# A helical minibinder against an Rrf2 family regulator

The binder covers a mixed surface on its target, an Rrf2 family transcriptional regulator from Bacillales. A helix bearing arginines and exposed nonpolar side chains forms one part, and a neighbouring patch of strands and loops offers a tryptophan, a valine, a histidine and a nearby serine. All structures and binding effects described here are predicted by computation and have not been measured.

Target sequence: MAVVSRYTVALHILTLLAYSATEHSKEYLTSEFIAKSVNTNPVFIRRILSTLSKAGLVNVRHGTGAGWCLAVEPRKISLLNVYEAVEQKELFDYHHSTPNPICPIGGNISSALEPLYFSAEQAMKAELARSSIGDLLTDTMQLSSK

Starting binder, 69 residues: DESDDELMLDLSDEQWDKVEEMYNYLMEKLKEAKKIIGGDKKAIEEFKRYLREILRAYVRELKRIAAQQ

The two are predicted to dock like this:
């Protein structure tokens, strides 16, 4: 699972659950239904749902009528909450191996990049924190009405 | 009786990697079987059910091994 597709799929899942609950009074959706909407394999969907459940964003109903629902009101789920739930790695990677420490560039480039990477990541997180799943649903619905 | 969602809840990352790998393998077998079976939709659906049972048995075995540790 690529980093980008995991986050995007998680947002899709949560927005779909919010849509179904608010627009069609259908609080619970099966993994199979969700997988068809996302157009991906259902095992991958179950993995994402399990991750979201561990983060307290969804609940599962067991037995007859089994399915998934939101655990938190859509407008109280920020896009940052979702990012932190499914992405556990730093946004920027460094070299796979330690650069040559004798080279003036190799010995210092990571330290020079660190504050720049930190600032960029904080700006991205700040932007994600401004929007909720409820906002994303509203925006999505406005686009579909066109 | 236990749904796939219930069965696969709380798997470790290692277990998930194995389950996804097994699923991809089984889907490749389904693709091969469709070439042999052709358009017999009833036979294809029966084969899918068999593959699902294989996946469920695999998940149960992974959980059984983990519970013994």
């Amino acid at each position: 699972m690529a980093v980008v597709s995991r986050y995007t799929v998680a947002l899709h899942i949560l927005t779909l659950l919010a849509y179904s609950a608010t627009e069609h009074s259908k609080e619970y959706l099966t993994s199979e239904f969700i997988a068809k909407s996302v157009n991906t394999n259902p095992v991958f969907i179950r993995r994402i749902l399990s991750t979201l459940s561990k983060a307290g964003l969804v609940n599962v109903r067991h037995g007859t009528g089994a399915g998934w629902c939101l655990a938190v009101e859509p407008r109280k789920i920020s896009l940052l909450n979702v990012y932190e739930a499914v992405e556990q790695k730093e946004l920027f990677d460094y070299h796979h191996s330690t650069p040559n420490p004798i080279c003036p560039i190799g010995g210092n480039i990571s330290s020079a990049l660190e504050p720049l990477y930190f600032s960029a990541e904080q700006a991205m997180k700040a932007e994600l924190a401004r929007s909720s799943i409820g906002d994303l649903l509203t925006d999505t619905m406005q686009l579909s009405s066109k | 009786d236990e749904s796939d969602d219930e069965l696969m809840l709380d798997l470790s990352d290692e277990q998930w990697d194995k389950v996804e790998e097994m699923y991809n393998y089984l889907m490749e077998k389904l693709k091969e079987a469709k070439k042999i079976i052709g358009g017999d939709k009833k036979a294809i659906e029966e084969f899918k059910r068999y593959l699902r049972e294989i996946l469920r048995a695999y998940v149960r075995e992974l959980k059984r091994i983990a519970a013994q540790q």

The binder's first helix and the loop after it lie against target residues S31, R46, V60, H62 and W68. Its second helix runs past target N41, P42, V43, R46, R47 and S50. Each mutant is made from the best design so far and compared with it, and all substitutions are in the binder.

1. E6->D shortens an acidic side chain in the first helix that rests against target H62 and hydrogen bonds to it. The change is predicted to be neutral. D6 keeps both interactions, so the histidine appears to be within reach of either acid. The starting design stays in place.

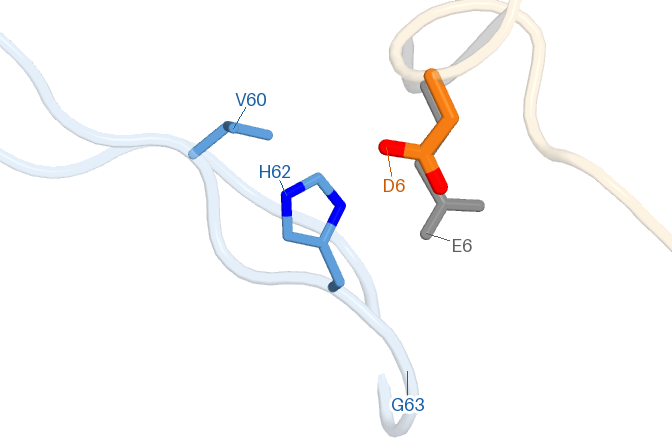
E6->D beside target V60, H62 and G63, with the old side chain in gray, the new one in orange and target residues in blue. Throughout, dashed lines are the polar contacts of just the one model drawn; the text follows the consensus of the predictions, so the two can differ.

2. D13->E lengthens an acid in the second helix that engages target R47 through a salt bridge and a backbone hydrogen bond. This mutant comes out ahead in the prediction and becomes the best design so far. E13 makes the same interactions as the aspartate, so the contacts do not explain the gain.

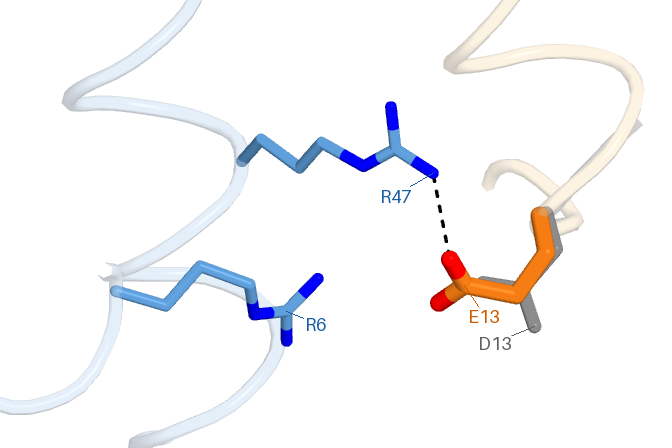
D13->E with target R6 and R47.

3. D17->Y puts an aromatic ring one helical turn further along, where the aspartate also forms a salt bridge with target R47. The result is a predicted loss, and D17 stays. No reliable bound structure emerges for the mutant, so any explanation is tentative, but tyrosine does remove a negative charge beside the arginine.

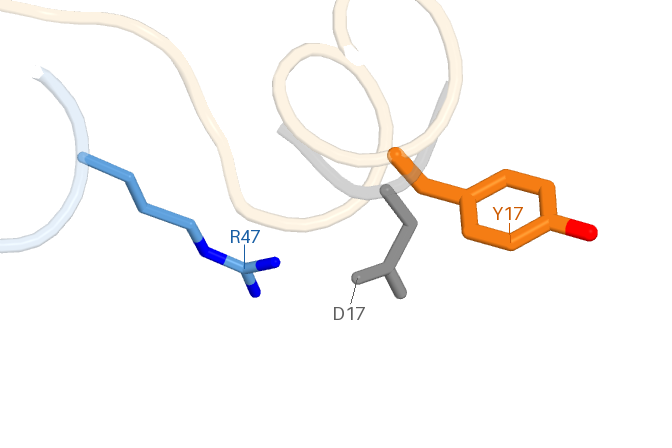
D17->Y next to target R47.

4. E20->L exchanges another salt-bridge partner of target R47, also in the second helix, for a nonpolar residue. It is predicted to impair binding and is dropped. L20 settles against target V43, F44 and R47, while binder D4 stops packing against target R46 and the backbone of binder L9 loses a hydrogen bond to target S50. The new nonpolar contact may come at the cost of the fit elsewhere.

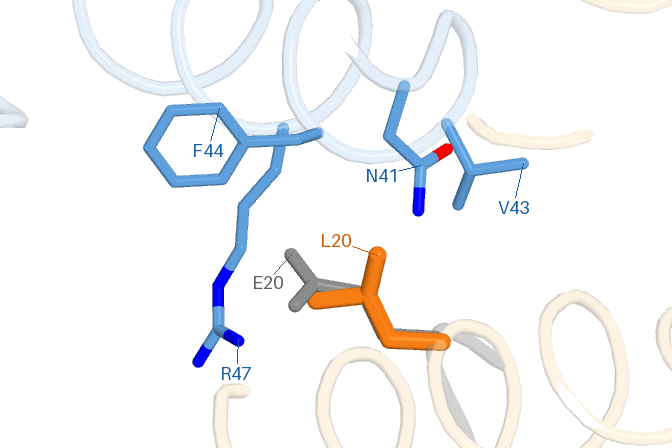
E20->L among target N41, V43, F44 and R47.

5. M8->F replaces a methionine in the first helix that only grazes target R46. The predicted gain is large, and F8 joins E13 in the best design so far. The ring lies against R46, a pairing that suits the flat, positively charged end of an arginine. Binder D5 gives up its salt bridge to R46 but now packs against target S31 and hydrogen bonds to its backbone, and binder E6 bonds to the backbone of target G63. The L9 bond to S50 is lost. The benefit probably reflects both the ring's own contact and a better seating of the first helix.

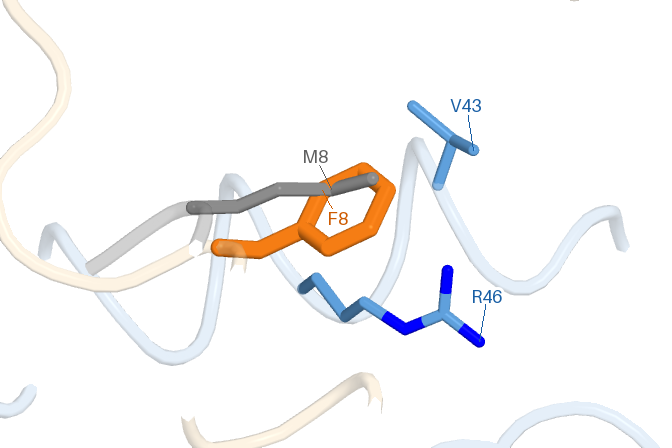
M8->F with target V43 and R46.

6. D5->Q alters the first-helix aspartate that nestles against target S31 and W68, hydrogen bonding to both and to the S31 backbone. The mutant falls far behind in the prediction and is discarded. Its placement on the target is too uncertain for contacts to be read. A longer, uncharged side chain plausibly cannot reproduce the bonds of the compact carboxylate.

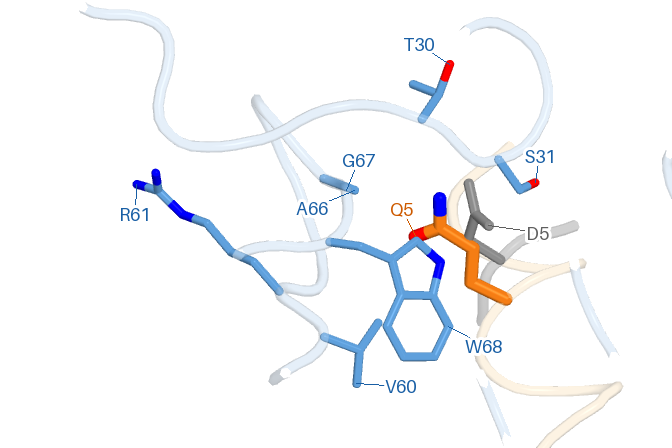
D5->Q near target S31, V60, A66 and W68.

7. L55->Q makes a third-helix residue polar where the leucine just brushes target V43. The substitution is predicted to be deleterious, so L55 remains. Glutamine touches V43 just as lightly, and the interface offers no clear explanation. Leucine may help hold the binder's own helices together.

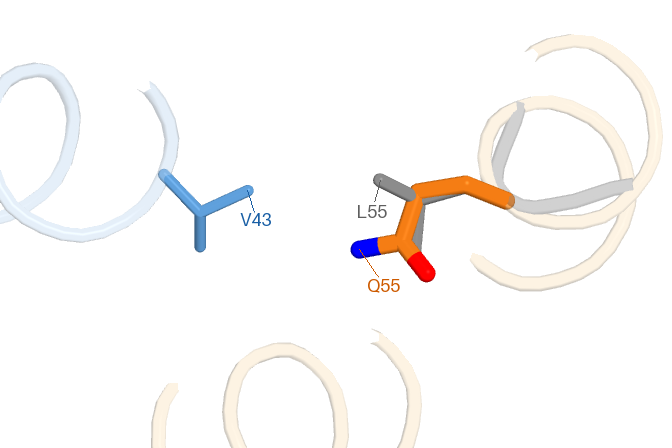
L55->Q and target V43.

8. K34->E reverses a charge in the second helix, at a position with no lasting contact with the target. It is predicted to improve binding and is carried forward with F8 and E13. E34 also stays clear of the target. A more negative binder might suit this arginine-bearing surface, or its helix might be stabilized, but no contact supports either idea.

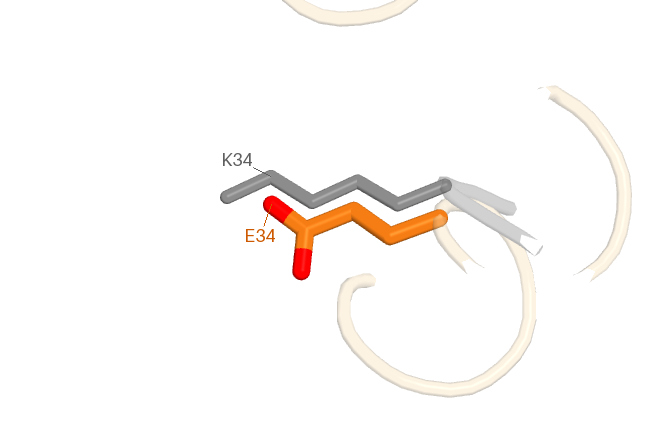
K34->E, with no target residue close enough to be drawn.

9. E20->S trims the glutamate that now both lies against target R47 and forms a salt bridge with it. Predicted binding is essentially unchanged, and E20 is retained. Serine makes only glancing contact with target V43 and R47. This salt bridge therefore seems dispensable, which suggests that the leucine in mutant 4 suffered from more than the missing charge.

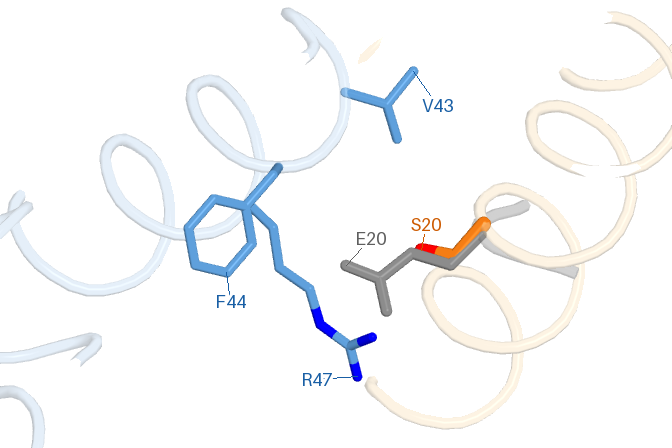
E20->S facing target V43, F44 and R47.

10. D17->Q offers target R47 a neutral amide in place of its salt-bridge partner. This comes out behind in the prediction and is not kept. Q17 scarcely reaches the arginine, and binder E13 loses its backbone hydrogen bond to it. With tyrosine also unfavorable, the charge at position 17 seems to matter, perhaps by holding R47 where its other partners can meet it.

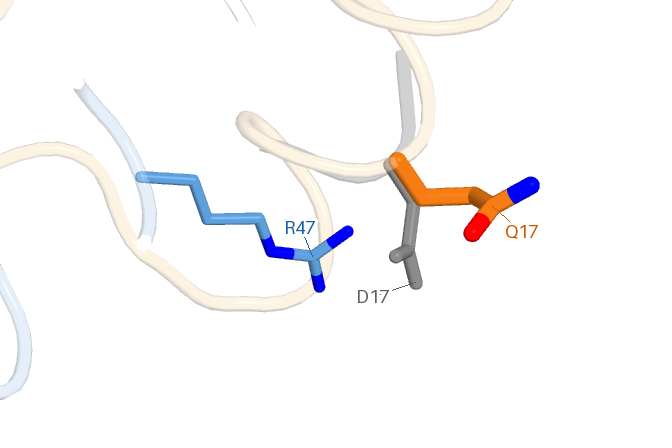
D17->Q beside target R47.

11. E13->V places a branched, nonpolar side chain where glutamate has a salt bridge and a backbone hydrogen bond with target R47. Binding is predicted to suffer, and the glutamate stays. V13 retains neither interaction and only skims the arginine. The missing charge is a likely cause, and valine's modest tendency to form helices may contribute.

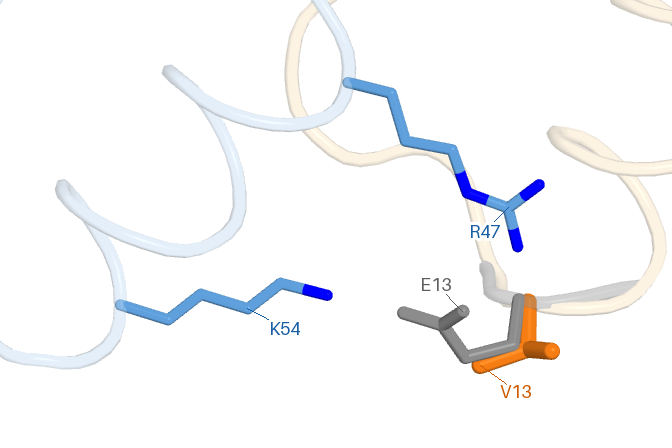
E13->V with target R47 and K54.

12. F8->W enlarges the ring that rests on target R46. The mutant shows a predicted loss and is set aside. W8 still lies against R46, and new packing appears between binder E6 and target V60, and between binder W16 and V19 and target V43. Binder D4, however, loses its packing and salt bridge with R46, while also leaving the like charge of target E32. The bigger ring seems to displace a useful neighbour, and the added contacts do not compensate.

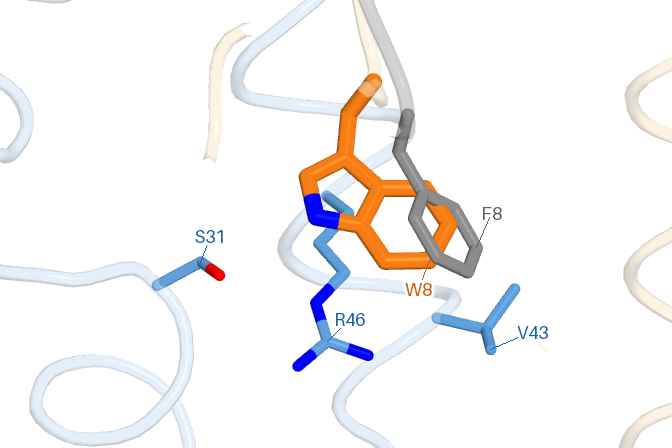
F8->W near target S31, V43 and R46.

13. E13->D restores the original aspartate in place of the glutamate that holds target R47 by a salt bridge and a backbone hydrogen bond. The prediction shows no appreciable difference, so E13 is kept. D13 preserves both interactions. The advantage seen in mutant 2 does not reappear in this background, and the safer lesson is that position 13 favors an acid of either length.

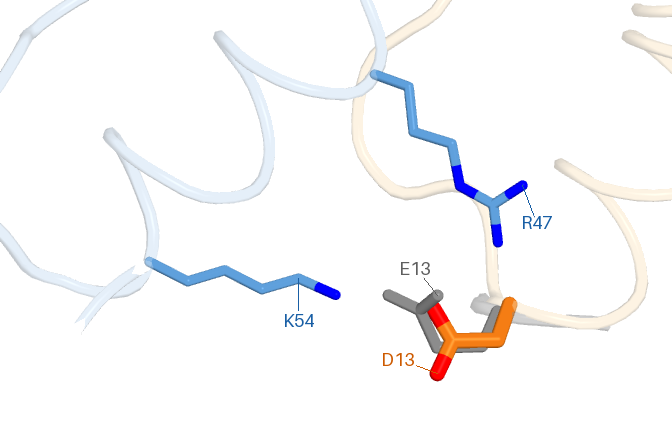
E13->D with target R47 and K54.

14. D5->N removes the charge but keeps the size of the residue that packs and hydrogen bonds with target S31 and W68. It is predicted to be strongly deleterious and is rejected. N5 still bonds to W68 and lies against it and target V60, but no longer engages S31. Binder E6 loses its bond to the G63 backbone, and binder L9 comes away from V60 and W68. Since both amides fare so poorly, the carboxylate itself appears to anchor this region.

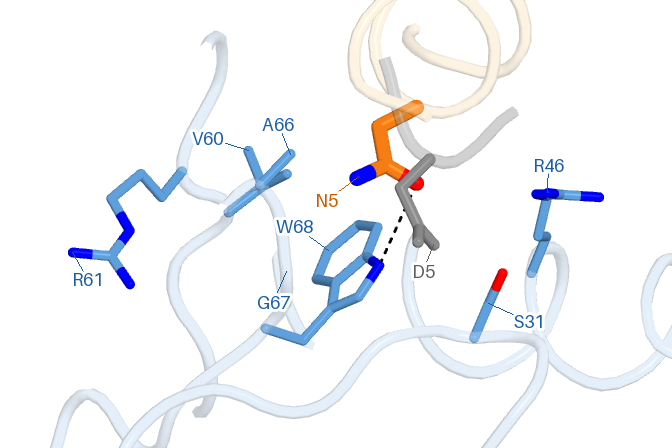
D5->N among target S31, R46, V60 and W68.

15. Y23->N shrinks the second-helix tyrosine that covers target N41 and V43. The smaller residue is predicted to impair binding, and Y23 remains. N23 gains a hydrogen bond to N41 and keeps contact with V43. An exposed hydrogen bond, which must compete with water, is probably worth less here than the broad surface of a ring.

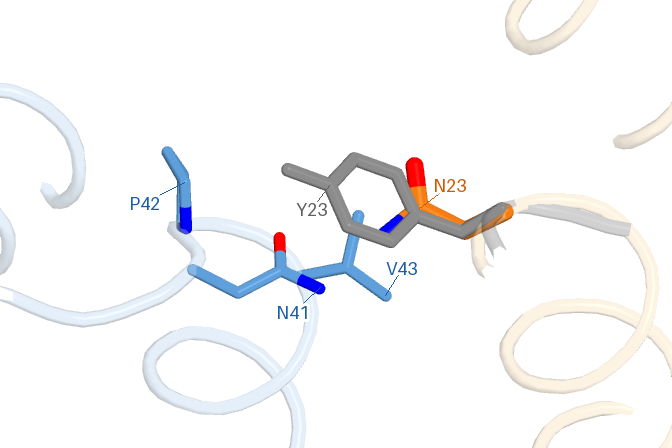
Y23->N over target N41, P42 and V43.

16. E20->M puts a flexible nonpolar chain in place of the glutamate that packs and pairs with target R47. The mutant comes out behind in the prediction and is not adopted. Like leucine, methionine contacts target V43, F44 and R47. The backbone of binder L11 gains a hydrogen bond to target K54, but E13 loses its backbone bond to R47. Given that serine is tolerated, nonpolar bulk here may disturb the way the binder sits.

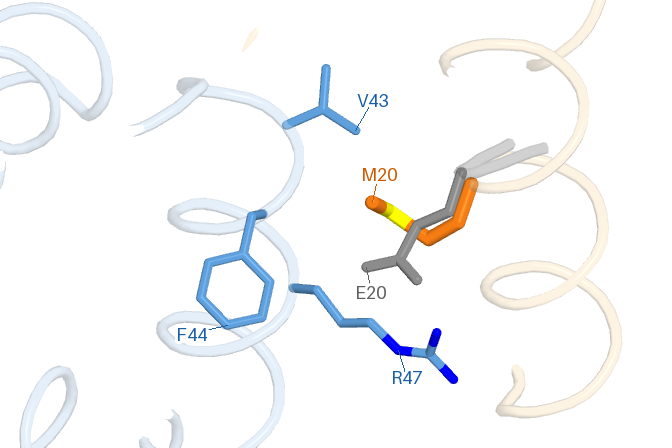
E20->M against target V43, F44 and R47.

17. V19->D introduces a charge into the second helix where valine makes only faint contact with target V43. The predicted loss is large, and V19 is retained. D19 presses against V43, and binder D4 is no longer close to target E32. The likely penalty is that of stripping water from a carboxylate beside a nonpolar group, possibly along with damage to the binder's own packing.

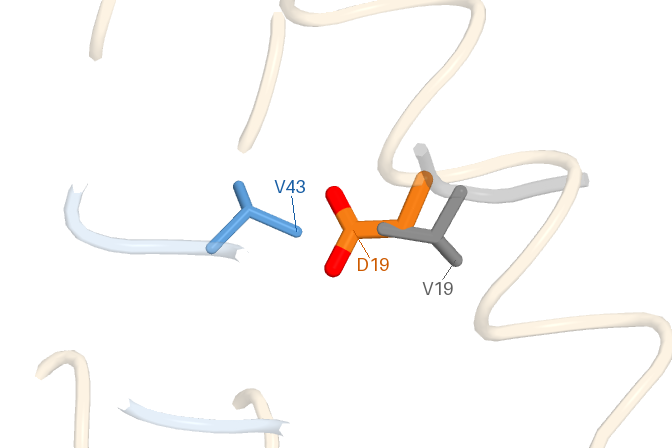
V19->D next to target V43.

18. F8->M returns methionine to the position where the ring lies on target R46. The reversal is predicted to be deleterious, so F8 stays. M8 hardly meets the arginine, and the rearrangement of mutant 5 is undone. D5 regains its salt bridge with R46 and L9 its bond to S50, while D5 loses its packing and backbone bond with S31 and E6 its bond to G63. This supports the view that phenylalanine helps position its neighbours.

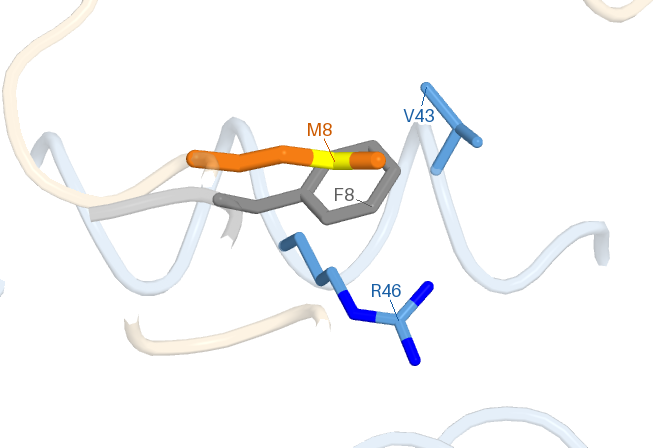
F8->M with target V43 and R46.

19. D4->G removes a first-helix side chain that packs against target R46 and forms a salt bridge with it, though close to the like charge of target E32. Binding is predicted to be greatly impaired, and D4 is kept. G4 makes no lasting contact. D5 takes up a salt bridge with R46 but stops packing against S31, and E6 loses its bond to G63. Pairing with R46 apparently outweighs any repulsion from E32, and glycine may also loosen the helix.

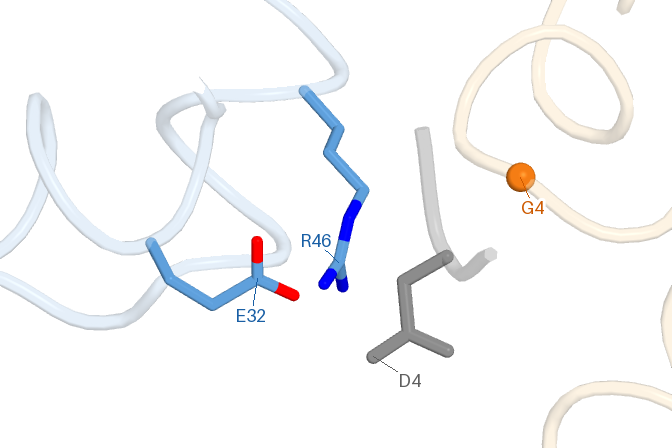
D4->G near target E32 and R46.

The best design overall is mutant 8, which carries M8->F/D13->E/K34->E. It comes out far ahead of the starting binder in the prediction, and its interface is modelled with confidence.

Final sequence: DESDDELFLDLSEEQWDKVEEMYNYLMEKLKEAEKIIGGDKKAIEEFKRYLREILRAYVRELKRIAAQQ

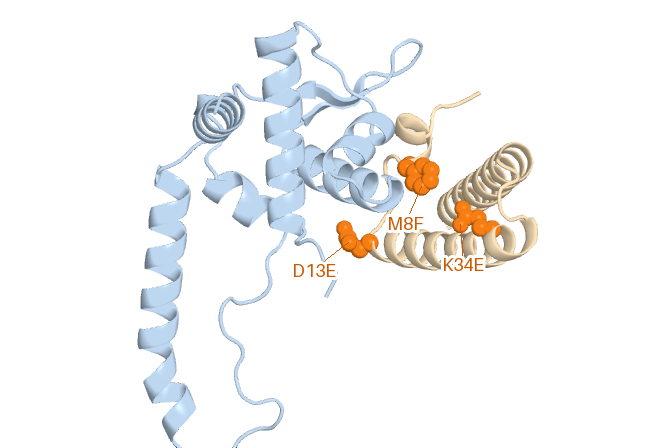
The whole final complex, with the target in pale blue, the binder in pale orange and the side chains that differ from the start as orange spheres.

On this target, the predictions favor a closely fitted first helix. It needs aspartate at binder position 5 for target S31 and W68, and aspartate at 4 with phenylalanine at 8 for target R46. Either acid serves at 6, beside target H62. In the second helix, target R47 favors an acid at 13 and aspartate at 17, while 20 accepts glutamate or serine. Tyrosine at 23 covers target N41 and V43, nonpolar residues are preferred at 19 and 55, and glutamate at 34 is favored without touching the target. Binder L9, on V60 and W68, and W16, on R46, R47 and S50, complete the interface but are never substituted.

The changes to avoid are an amide at 5, glycine at 4, an acid at 19, loss of the charge at 13 or 17, bulky nonpolar residues at 20, and methionine or tryptophan at 8. In these predictions, added contact is a poor bargain when it unsettles the residues that hold S31, R46 and R47.